Maturing a minibinder against acyl carrier protein, one step at a time

The target is a bacterial acyl carrier protein, a small helical protein that carries growing fatty acid chains. The surface covered here is a greasy groove with an acidic rim. Leu32, Val42, Leu43, Val46, Leu62, Val63, Pro64 and Leu67 supply the grease, while Glu33, Asp38, Glu50, Asp59 and Asp68 supply negative charge. Ser39 and Thr40 add small polar groups, and Lys56 is a lone positive charge near the edge.

The target sequence is: MSDIVPKIRQFIFDNFLFDAGEEDLGNDDSFLEQGVIDSTGVLELVEWLEETFDIKVEDEELVPENLDSVNLLARFITGKTS

The binder is a 63-residue minibinder made of three helices, and its second helix does most of the touching. The starting sequence is: NPILRLLRPRRRRVSPRRALALVRYHLWEVDREIARGATDESRAARREALDFIAELQREIAAQ

Predicted starting complex, target first:
């Protein structure tokens, strides 16, 4: 549980934010507004979340309110695994 | 093209309901792009997304 944010950040830097430093992504920054992840990347993000955290993201849960920042993802994952 | 990813070979094909959710997420992105300055490309992307949504809704309703 305490590893959720570090794991999410590592995935983002490995797959979407090349040549960026830790200060270039705030945990409340919108992925779409910052251009970090576009809609083509959302499928990859969701597949990674499901595999890494052993959860199922339901079709109605695929919304920016759940997925569009590190902190939103962490809240979403915590809700799915409690 | 995000929509073409949803039509990939069968071993990775998503359900119509999941495809609908992903196209709606894509539409949200396209609408944000249009708000920053519409282009012929972004307007075409919006039309394609809406057409695909209508197709998927029809498929779901037929089930």
């Amino acid at each position: 549980m305490s590893d959720i944010v570090p794991k999410i950040r590592q995935f983002i830097f490995d797959n979407f934010l090349f040549d960026a430093g830790e200060e270039d992504l705030g945990n409340d920054d919108s992925f779409l507004e910052q251009g970090v992840i576009d809609s083509t990347g959302v499928l990859e993000l969701v597949e990674w979340l499901e595999e890494t955290f052993d959860i199922k993201v339901e079709d109605e849960e695929l919304v920016p309110e759940n997925l569009d920042s590190v902190n939103l993802l962490a809240r979403f994952i915590t809700g799915k695994t409690s | 093209n995000p929509i073409l990813r949803l039509l990939r070979p069968r071993r990775r094909r998503v359900s119509p309901r999941r495809a609908l959710a992903l196209v709606r997420y894509h539409l949200w992105e396209v609408d944000r792009e249009i708000a920053r300055g519409a282009t012929d490309e972004s307007r075409a992307a919006r039309r394609e997304a809406l057409d695909f949504i209508a197709e998927l809704q029809r498929e779901i309703a037929a089930q």

In the starting model, the binder's Leu22 sat against the target's Leu43 and Leu62, and its Tyr25 reached Val42, Leu62, Val63, Pro64 and Leu67. Trp28 covered Leu32 and Pro64. Arg18 formed salt bridges with Glu50 and Asp59, and Arg32 formed one with Glu33. His26 and Glu29 both hydrogen-bonded to Ser39, and Pro2, on the first helix, touched Thr40. The structures and the outcomes below are all computed, not measured: each effect on binding is a judgment drawn from how a structure prediction model scored the interface. Each step was built on the incumbent, the best design so far, and replaced it only if it was predicted to bind better.

The first step swapped two positions on the second helix. Logged p.Leu22Asn/p.Arg32Pro. Predicted affinity for the target: much worsened, so the starting design remained the incumbent. Leu22 had rested on the target's Leu43 and Leu62, and Arg32 had paired with Glu33. With both swaps in place the model no longer settled on a trustworthy placement, so no new contacts can be read. A likely reason is that asparagine is polar and poorly suited to a greasy patch, though the two swaps cannot be separated.

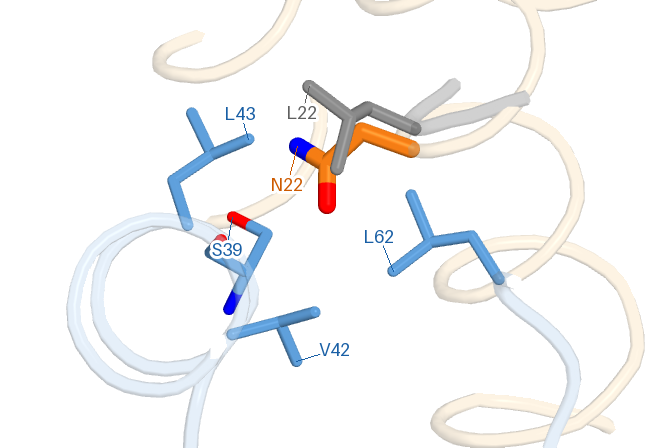
p.Leu22Asn beside the target's Ser39, Val42, Leu43 and Leu62, with the old side chain in gray, the new one in orange and the target's residues in blue. The close-ups each come from a single predicted structure, whose polar contacts are dashed; some don't hold up in repeat predictions, and the text doesn't count them.

The next step touched both helix one and helix two. p.Pro2Ala/p.Arg18Glu/p.Leu22His is predicted to be a large loss for binding, and the incumbent stood. Pro2 had touched the target's Thr40. Arg18 had bridged Glu50 and Asp59, hydrogen-bonded to the backbone of Val57 and rested on Leu62, despite lying near the like-charged Lys56. The variant's pose was too uncertain to show what replaced these contacts. The glutamate probably hurt by setting a negative charge against two acids, but its share of the loss is unknown.

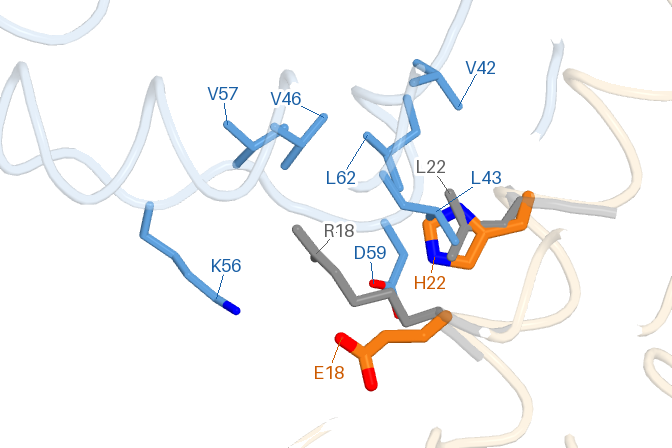
p.Arg18Glu and p.Leu22His near the target's Val42, Leu43, Val46, Lys56, Val57, Asp59 and Leu62.

Position 18 was swapped again, this time along with position 29, one face further down the same helix. Once p.Arg18Tyr/p.Glu29Asn is introduced, the binder becomes, by prediction, a much weaker binder, and the incumbent was kept. Glu29 had hydrogen-bonded to Ser39 and to its backbone and had touched Leu32, while sitting close to Asp38, which carries the same charge. Again the model gave no dependable pose. Tyrosine has no positive charge to offer Glu50 and Asp59, which may explain part of the drop.

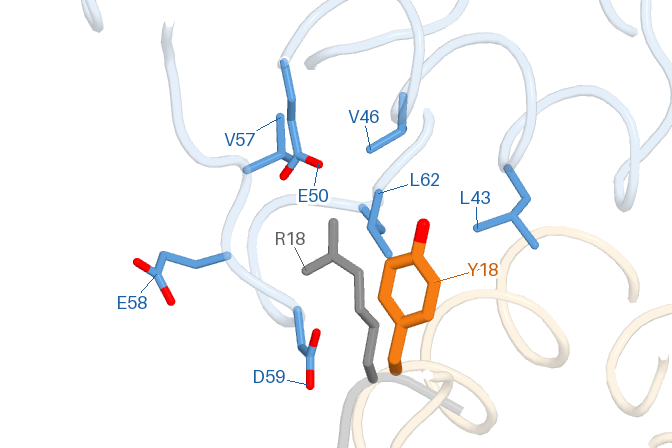
p.Arg18Tyr near the target's Leu43, Val46, Glu50, Val57, Glu58, Asp59 and Leu62.

Two neighbors on the second helix came next. In the p.Ala21Val/p.Leu22Lys variant, recognition of the target was predicted to be far poorer, and the incumbent did not change. Ala21 had lain against the target's Asp59 and Leu62, and Leu22 against Leu43 and Leu62. No confident arrangement of the new side chains emerged. Lysine would place a charge where the target offers leucines, a plausible cause, although the bulkier valine may have contributed.

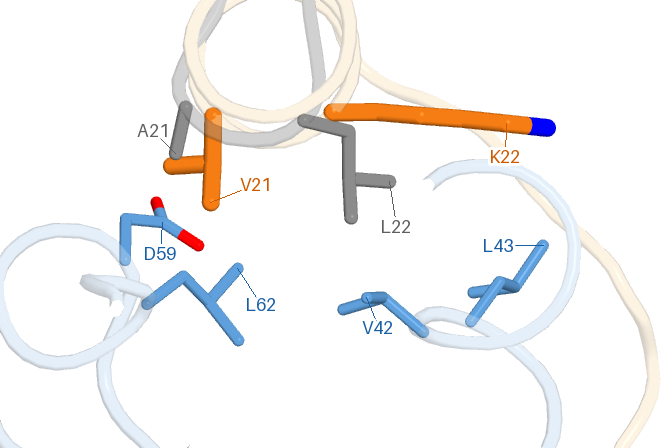
p.Ala21Val and p.Leu22Lys laid onto the earlier design's pose, near the target's Val42, Leu43, Asp59 and Leu62.

The following step replaced three charged residues on helix two with uncharged ones. Logged p.Arg18Trp/p.Glu29Leu/p.Arg32Met. Predicted affinity for the target: much worsened, leaving the incumbent in place. The swaps removed the side chains that had bridged Glu50, Asp59 and Glu33 and hydrogen-bonded to Ser39, and the model could not place the variant reliably. Losing two positive charges opposite an acidic rim probably mattered, but the combination hides which swap cost most.

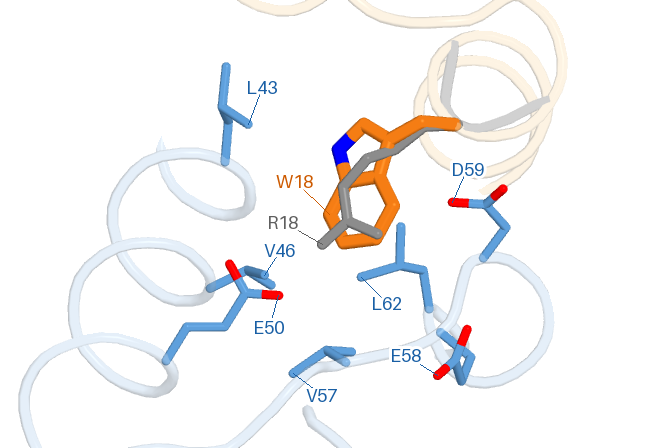
p.Arg18Trp laid onto the earlier design's pose, near the target's Leu43, Val46, Glu50, Val57, Glu58, Asp59 and Leu62.

Positions 22 and 29 were then swapped together. p.Leu22Phe/p.Glu29Arg is predicted to be a large gain for binding, and this variant became the new incumbent. Where Leu22 had met only Leu43 and Leu62, Phe22 also reached the target's Val42 and Val46. Arg29 kept its contacts with Leu32 and Asp38 and its hydrogen bond to Ser39, now also resting on that serine, and exchanged the bond to Ser39's backbone for one to the backbone of Ile37. The unchanged Arg32 gained a contact with Leu32. The benefit fits a larger greasy ring in a greasy groove and a positive charge beside Asp38 in place of a negative one, but the step does not show how much each swap gave.

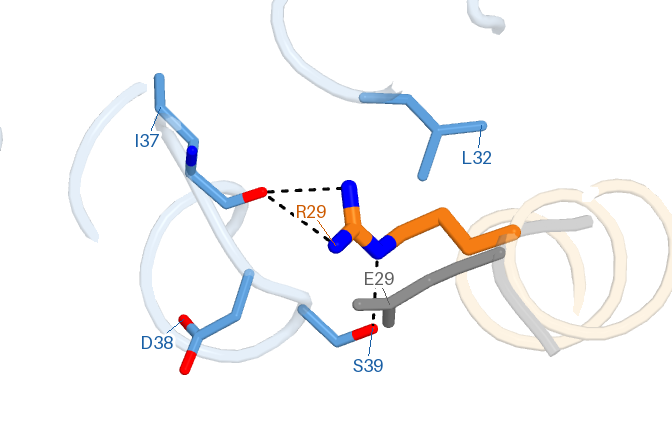
p.Glu29Arg near the target's Leu32, Ile37, Asp38 and Ser39.

Next came swaps in the first helix, the loop after it and the second helix. Once p.Ile3Phe/p.Pro9Arg/p.Asp31Asn is introduced, the binder becomes a weaker binder, by prediction, and the incumbent held. Ile3 had rested on the target's Ser39 and Leu43; Phe3 kept Ser39, picked up Thr40 and lost Leu43. Positions 9 and 31 had no steady contact before or after, while the nearby Arg10 gained a salt bridge with Glu47. The contacts moved in both directions and do not clearly explain the loss.

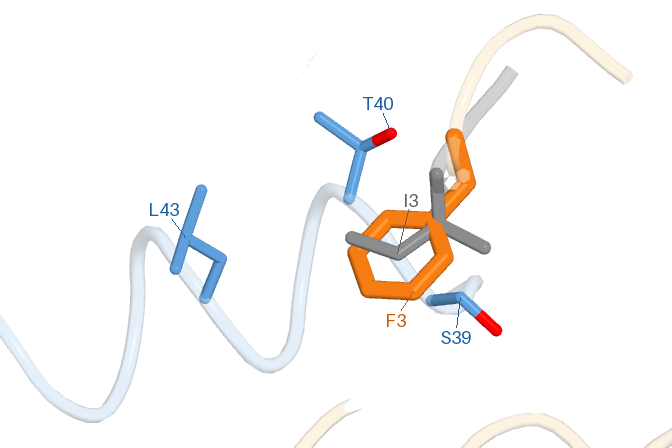
p.Ile3Phe near the target's Ser39, Thr40 and Leu43.

Three positions spread along helix two were changed next. In the p.Arg18His/p.Tyr25His/p.Arg36Glu variant, recognition of the target was predicted to be far poorer, and the incumbent stayed. Arg18 had kept its bridges to Glu50 and Asp59, Tyr25 its broad contact with Val42, Leu62, Val63, Pro64 and Leu67, and Arg36 now held a salt bridge with Glu33. No dependable pose came back. Reversing the charge opposite Glu33 is one probable cause among three simultaneous changes.

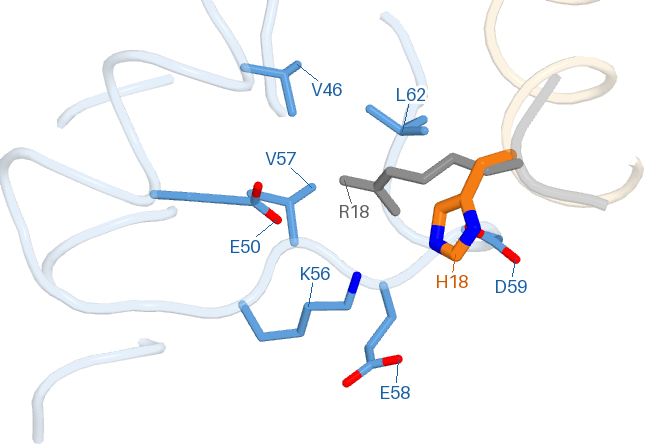
p.Arg18His laid onto the earlier design's pose, near the target's Val46, Glu50, Lys56, Val57, Glu58, Asp59 and Leu62.

The next step made three side chains larger. Logged p.Ile3Tyr/p.Ala21Val/p.Phe22Trp. Predicted affinity for the target: much worsened, with the incumbent retained. Ile3 had touched Ser39 and Leu43, Ala21 had touched Asp59 and Leu62, and Phe22 had filled the space among Val42, Leu43, Val46 and Leu62. The model lost its confident placement. Crowding is a reasonable guess, since every swap added bulk, but there is no reliable pose to confirm it.

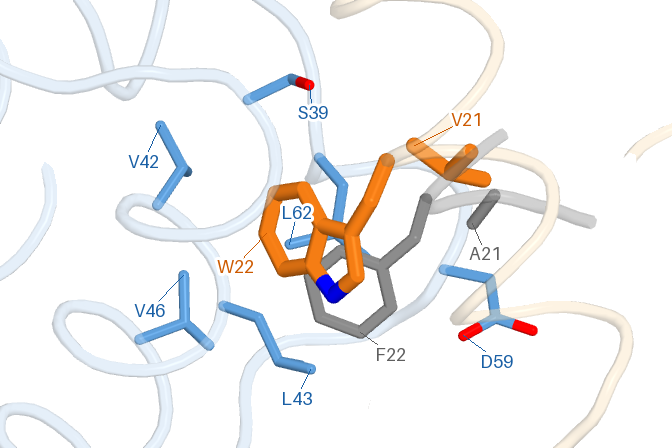
p.Phe22Trp and p.Ala21Val near the target's Ser39, Val42, Leu43, Val46, Asp59 and Leu62.

Position 3 returned, now paired with Trp28 on the second helix. p.Ile3Phe/p.Trp28Tyr is predicted to be a large loss for binding, so the incumbent was unchanged. Trp28 had covered the target's Leu32, Pro64 and Asp68; Tyr28 held only Pro64. Phe3 found no steady partner, Arg29 lost its hydrogen bond to Ser39, and Arg32 let go of Leu32. Tyrosine's smaller ring probably covers less of the surface, though the swap at position 3 may share the blame.

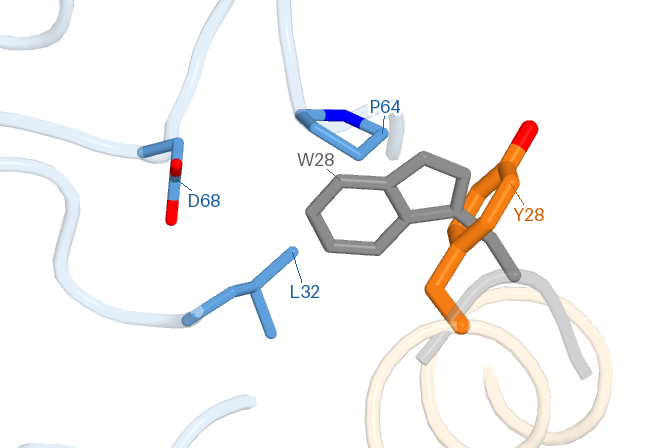
p.Trp28Tyr near the target's Leu32, Pro64 and Asp68.

The next step restored leucine at position 22 and changed a neighbor on the same helix. Once p.Arg17Glu/p.Phe22Leu is introduced, the binder becomes, by prediction, a much weaker binder, and the incumbent was kept. Position 17 only grazed the target's Asp59 with either residue. Leu22 touched Leu62 alone, giving up Val42, Leu43 and Val46, and Arg29 lost its hydrogen bond to Ser39. The smaller side chain likely left part of the groove unfilled, although a negative charge near Asp59 could also have hurt.

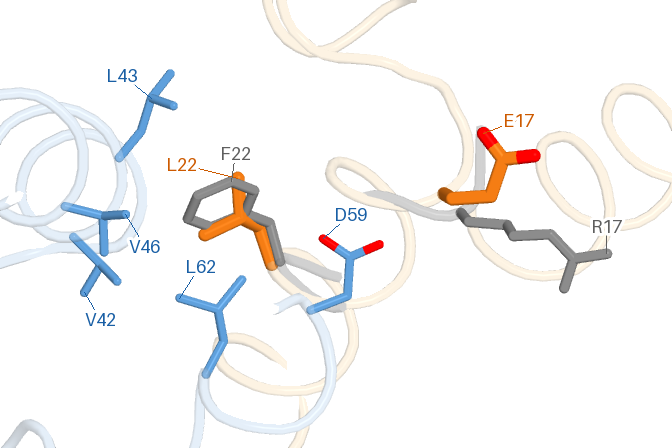
p.Phe22Leu and p.Arg17Glu near the target's Val42, Leu43, Val46, Asp59 and Leu62.

Positions 3 and 22 then changed together. In the p.Ile3Val/p.Phe22Tyr variant, recognition of the target was predicted to be far poorer, and the incumbent remained. Tyr22 kept all four of Phe22's partners, and Val3 exchanged Leu43 for Thr40 while holding Ser39. Elsewhere His26 lost its contacts with Ser39, and Trp28 exchanged Leu32 for Val63, while Arg36 gained a hydrogen bond to the backbone of Glu33. Tyrosine's added hydroxyl may sit poorly among greasy residues, but the contact list at position 22 does not show it.

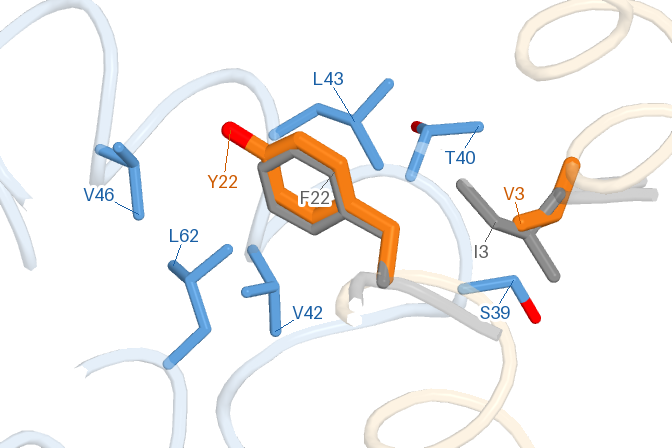
p.Phe22Tyr and p.Ile3Val near the target's Ser39, Thr40, Val42, Leu43, Val46 and Leu62.

The next step combined two swaps on helix one with one on helix three. Logged p.Ile3Phe/p.Arg5Glu/p.Arg43Leu. Predicted affinity for the target: improved, and this variant became the new incumbent. Phe3 held the target's Ser39 and Leu43, as Ile3 had, and added Thr40. Positions 5 and 43 made no steady contact before or after, and Arg18 lost its contact with Leu62. The wider reach of the aromatic ring may have helped, but the same swap had come with losses in other company, so it cannot be given the credit alone.

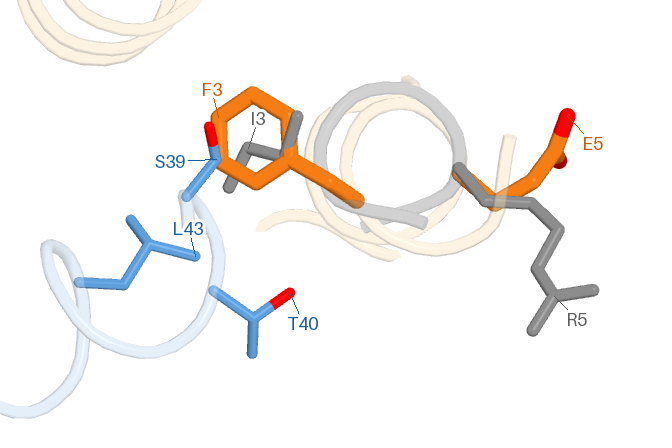
p.Ile3Phe and p.Arg5Glu near the target's Ser39, Thr40 and Leu43.

Two arginines on helix two were tested next. p.Arg29Lys/p.Arg36Asn is predicted to be a large loss for binding, and the incumbent stood. Lys29 kept Leu32 but lost Asp38, Ser39 and the hydrogen bonds to Ser39 and the backbone of Ile37. Asn36 found no steady partner in place of the salt bridge with Glu33. Phe3 also lost all its contacts, while Arg18 regained Leu62 and Tyr25 gained Leu32. Lysine keeps the charge but can form fewer hydrogen bonds than arginine, a probable part of the loss.

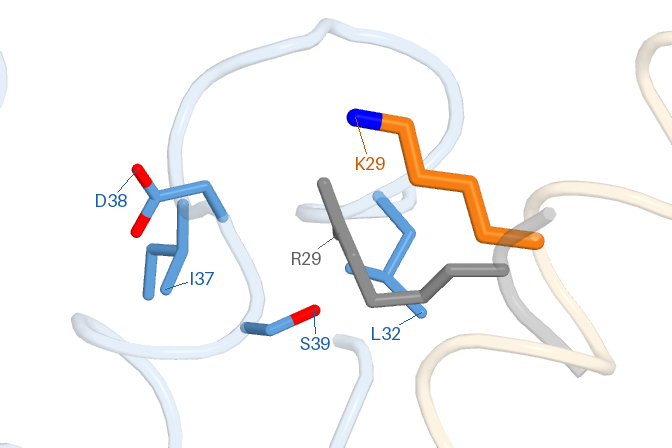
p.Arg29Lys near the target's Leu32, Ile37, Asp38 and Ser39.

Tyrosine came back at position 28, this time beside a loop swap. Once p.Pro9Arg/p.Trp28Tyr is introduced, the binder becomes a much weaker binder, by prediction, and the incumbent was retained. Tyr28 again kept Pro64 and lost Leu32 and Asp68. Arg9 made no steady contact, though Arg10 gained a salt bridge with Glu47. Phe3 lost Leu43, and Arg32 lost Leu32. The lost coverage at position 28 again looks like a likely cause, and the new salt bridge did not make up for it.

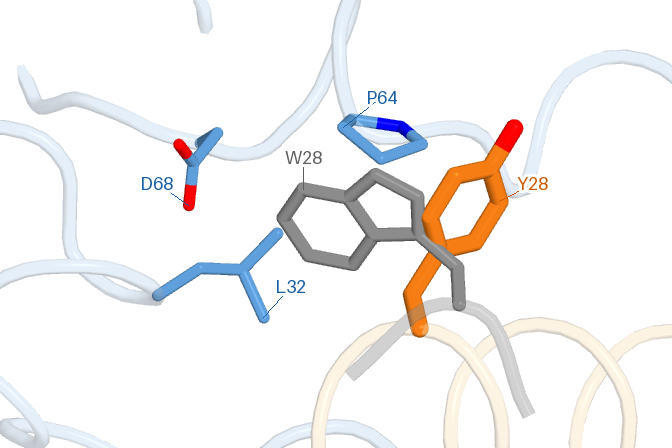
p.Trp28Tyr near the target's Leu32, Pro64 and Asp68.

Another step changed two residues in the loop between the first two helices and one on helix three. In the p.Arg12Gly/p.Arg13Glu/p.Ala54Gly variant, recognition of the target was predicted to be far poorer, so the incumbent was not replaced. None of the three positions had a steady contact before or after. Even so, Trp28 exchanged Leu32 for Val63, Arg29 lost its hydrogen bond to the backbone of Ile37, and Arg32 lost Leu32, while Arg36 gained one to the backbone of Glu33. Flexible glycines may have loosened the binder's fold, but the contacts alone cannot establish that.

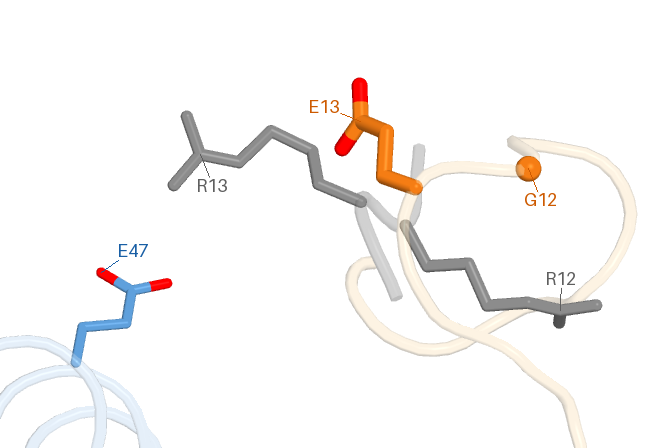
p.Arg13Glu and p.Arg12Gly near the target's Glu47.

The best design overall was therefore the one carrying p.Ile3Phe, p.Arg5Glu, p.Leu22Phe, p.Glu29Arg and p.Arg43Leu, predicted to bind far better than the start. Its sequence is: NPFLELLRPRRRRVSPRRALAFVRYHLWRVDREIARGATDESLAARREALDFIAELQREIAAQ

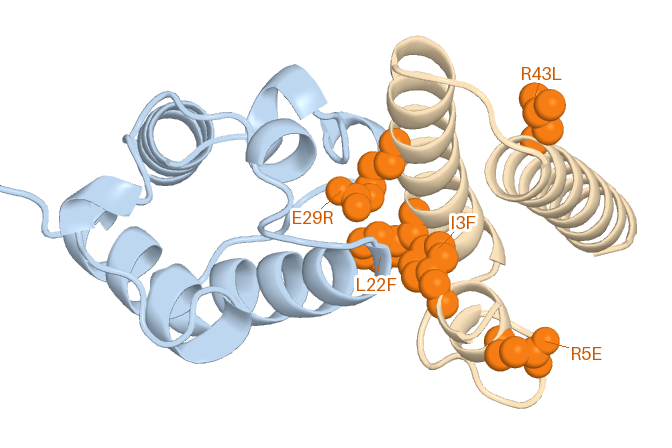
The whole final complex, with the target in pale blue, the binder in pale orange, and the side chains that differ from the start shown as orange spheres.

What does this target want from a binder? The predictions favor a second helix with a greasy center and positive charges around it. At position 22 they favor phenylalanine, which meets Val42, Leu43, Val46 and Leu62. Every design with a polar, charged, smaller or larger residue there fell behind its incumbent, always with other swaps present. Tyr25 and Trp28 extend the greasy contact, and both steps that put tyrosine at 28 lost the same two partners. Ala21 is best left small, since valine appeared only in losing combinations.

Around that center, the predictions favor arginine at 18, facing Glu50 and Asp59; at 29, beside Asp38 and Ser39; and at 32 and 36, facing Glu33. Acidic or uncharged replacements at these positions came with large predicted losses, and so did lysine at 29, though never in isolation. His26 is worth keeping for Ser39. At position 3, phenylalanine belongs to the best design but did well only in one combination, so its value seems to depend on its surroundings. Finally, residues with no steady contact still deserve care: changes in the loop and third helix came with a large predicted loss that the contacts only partly explain.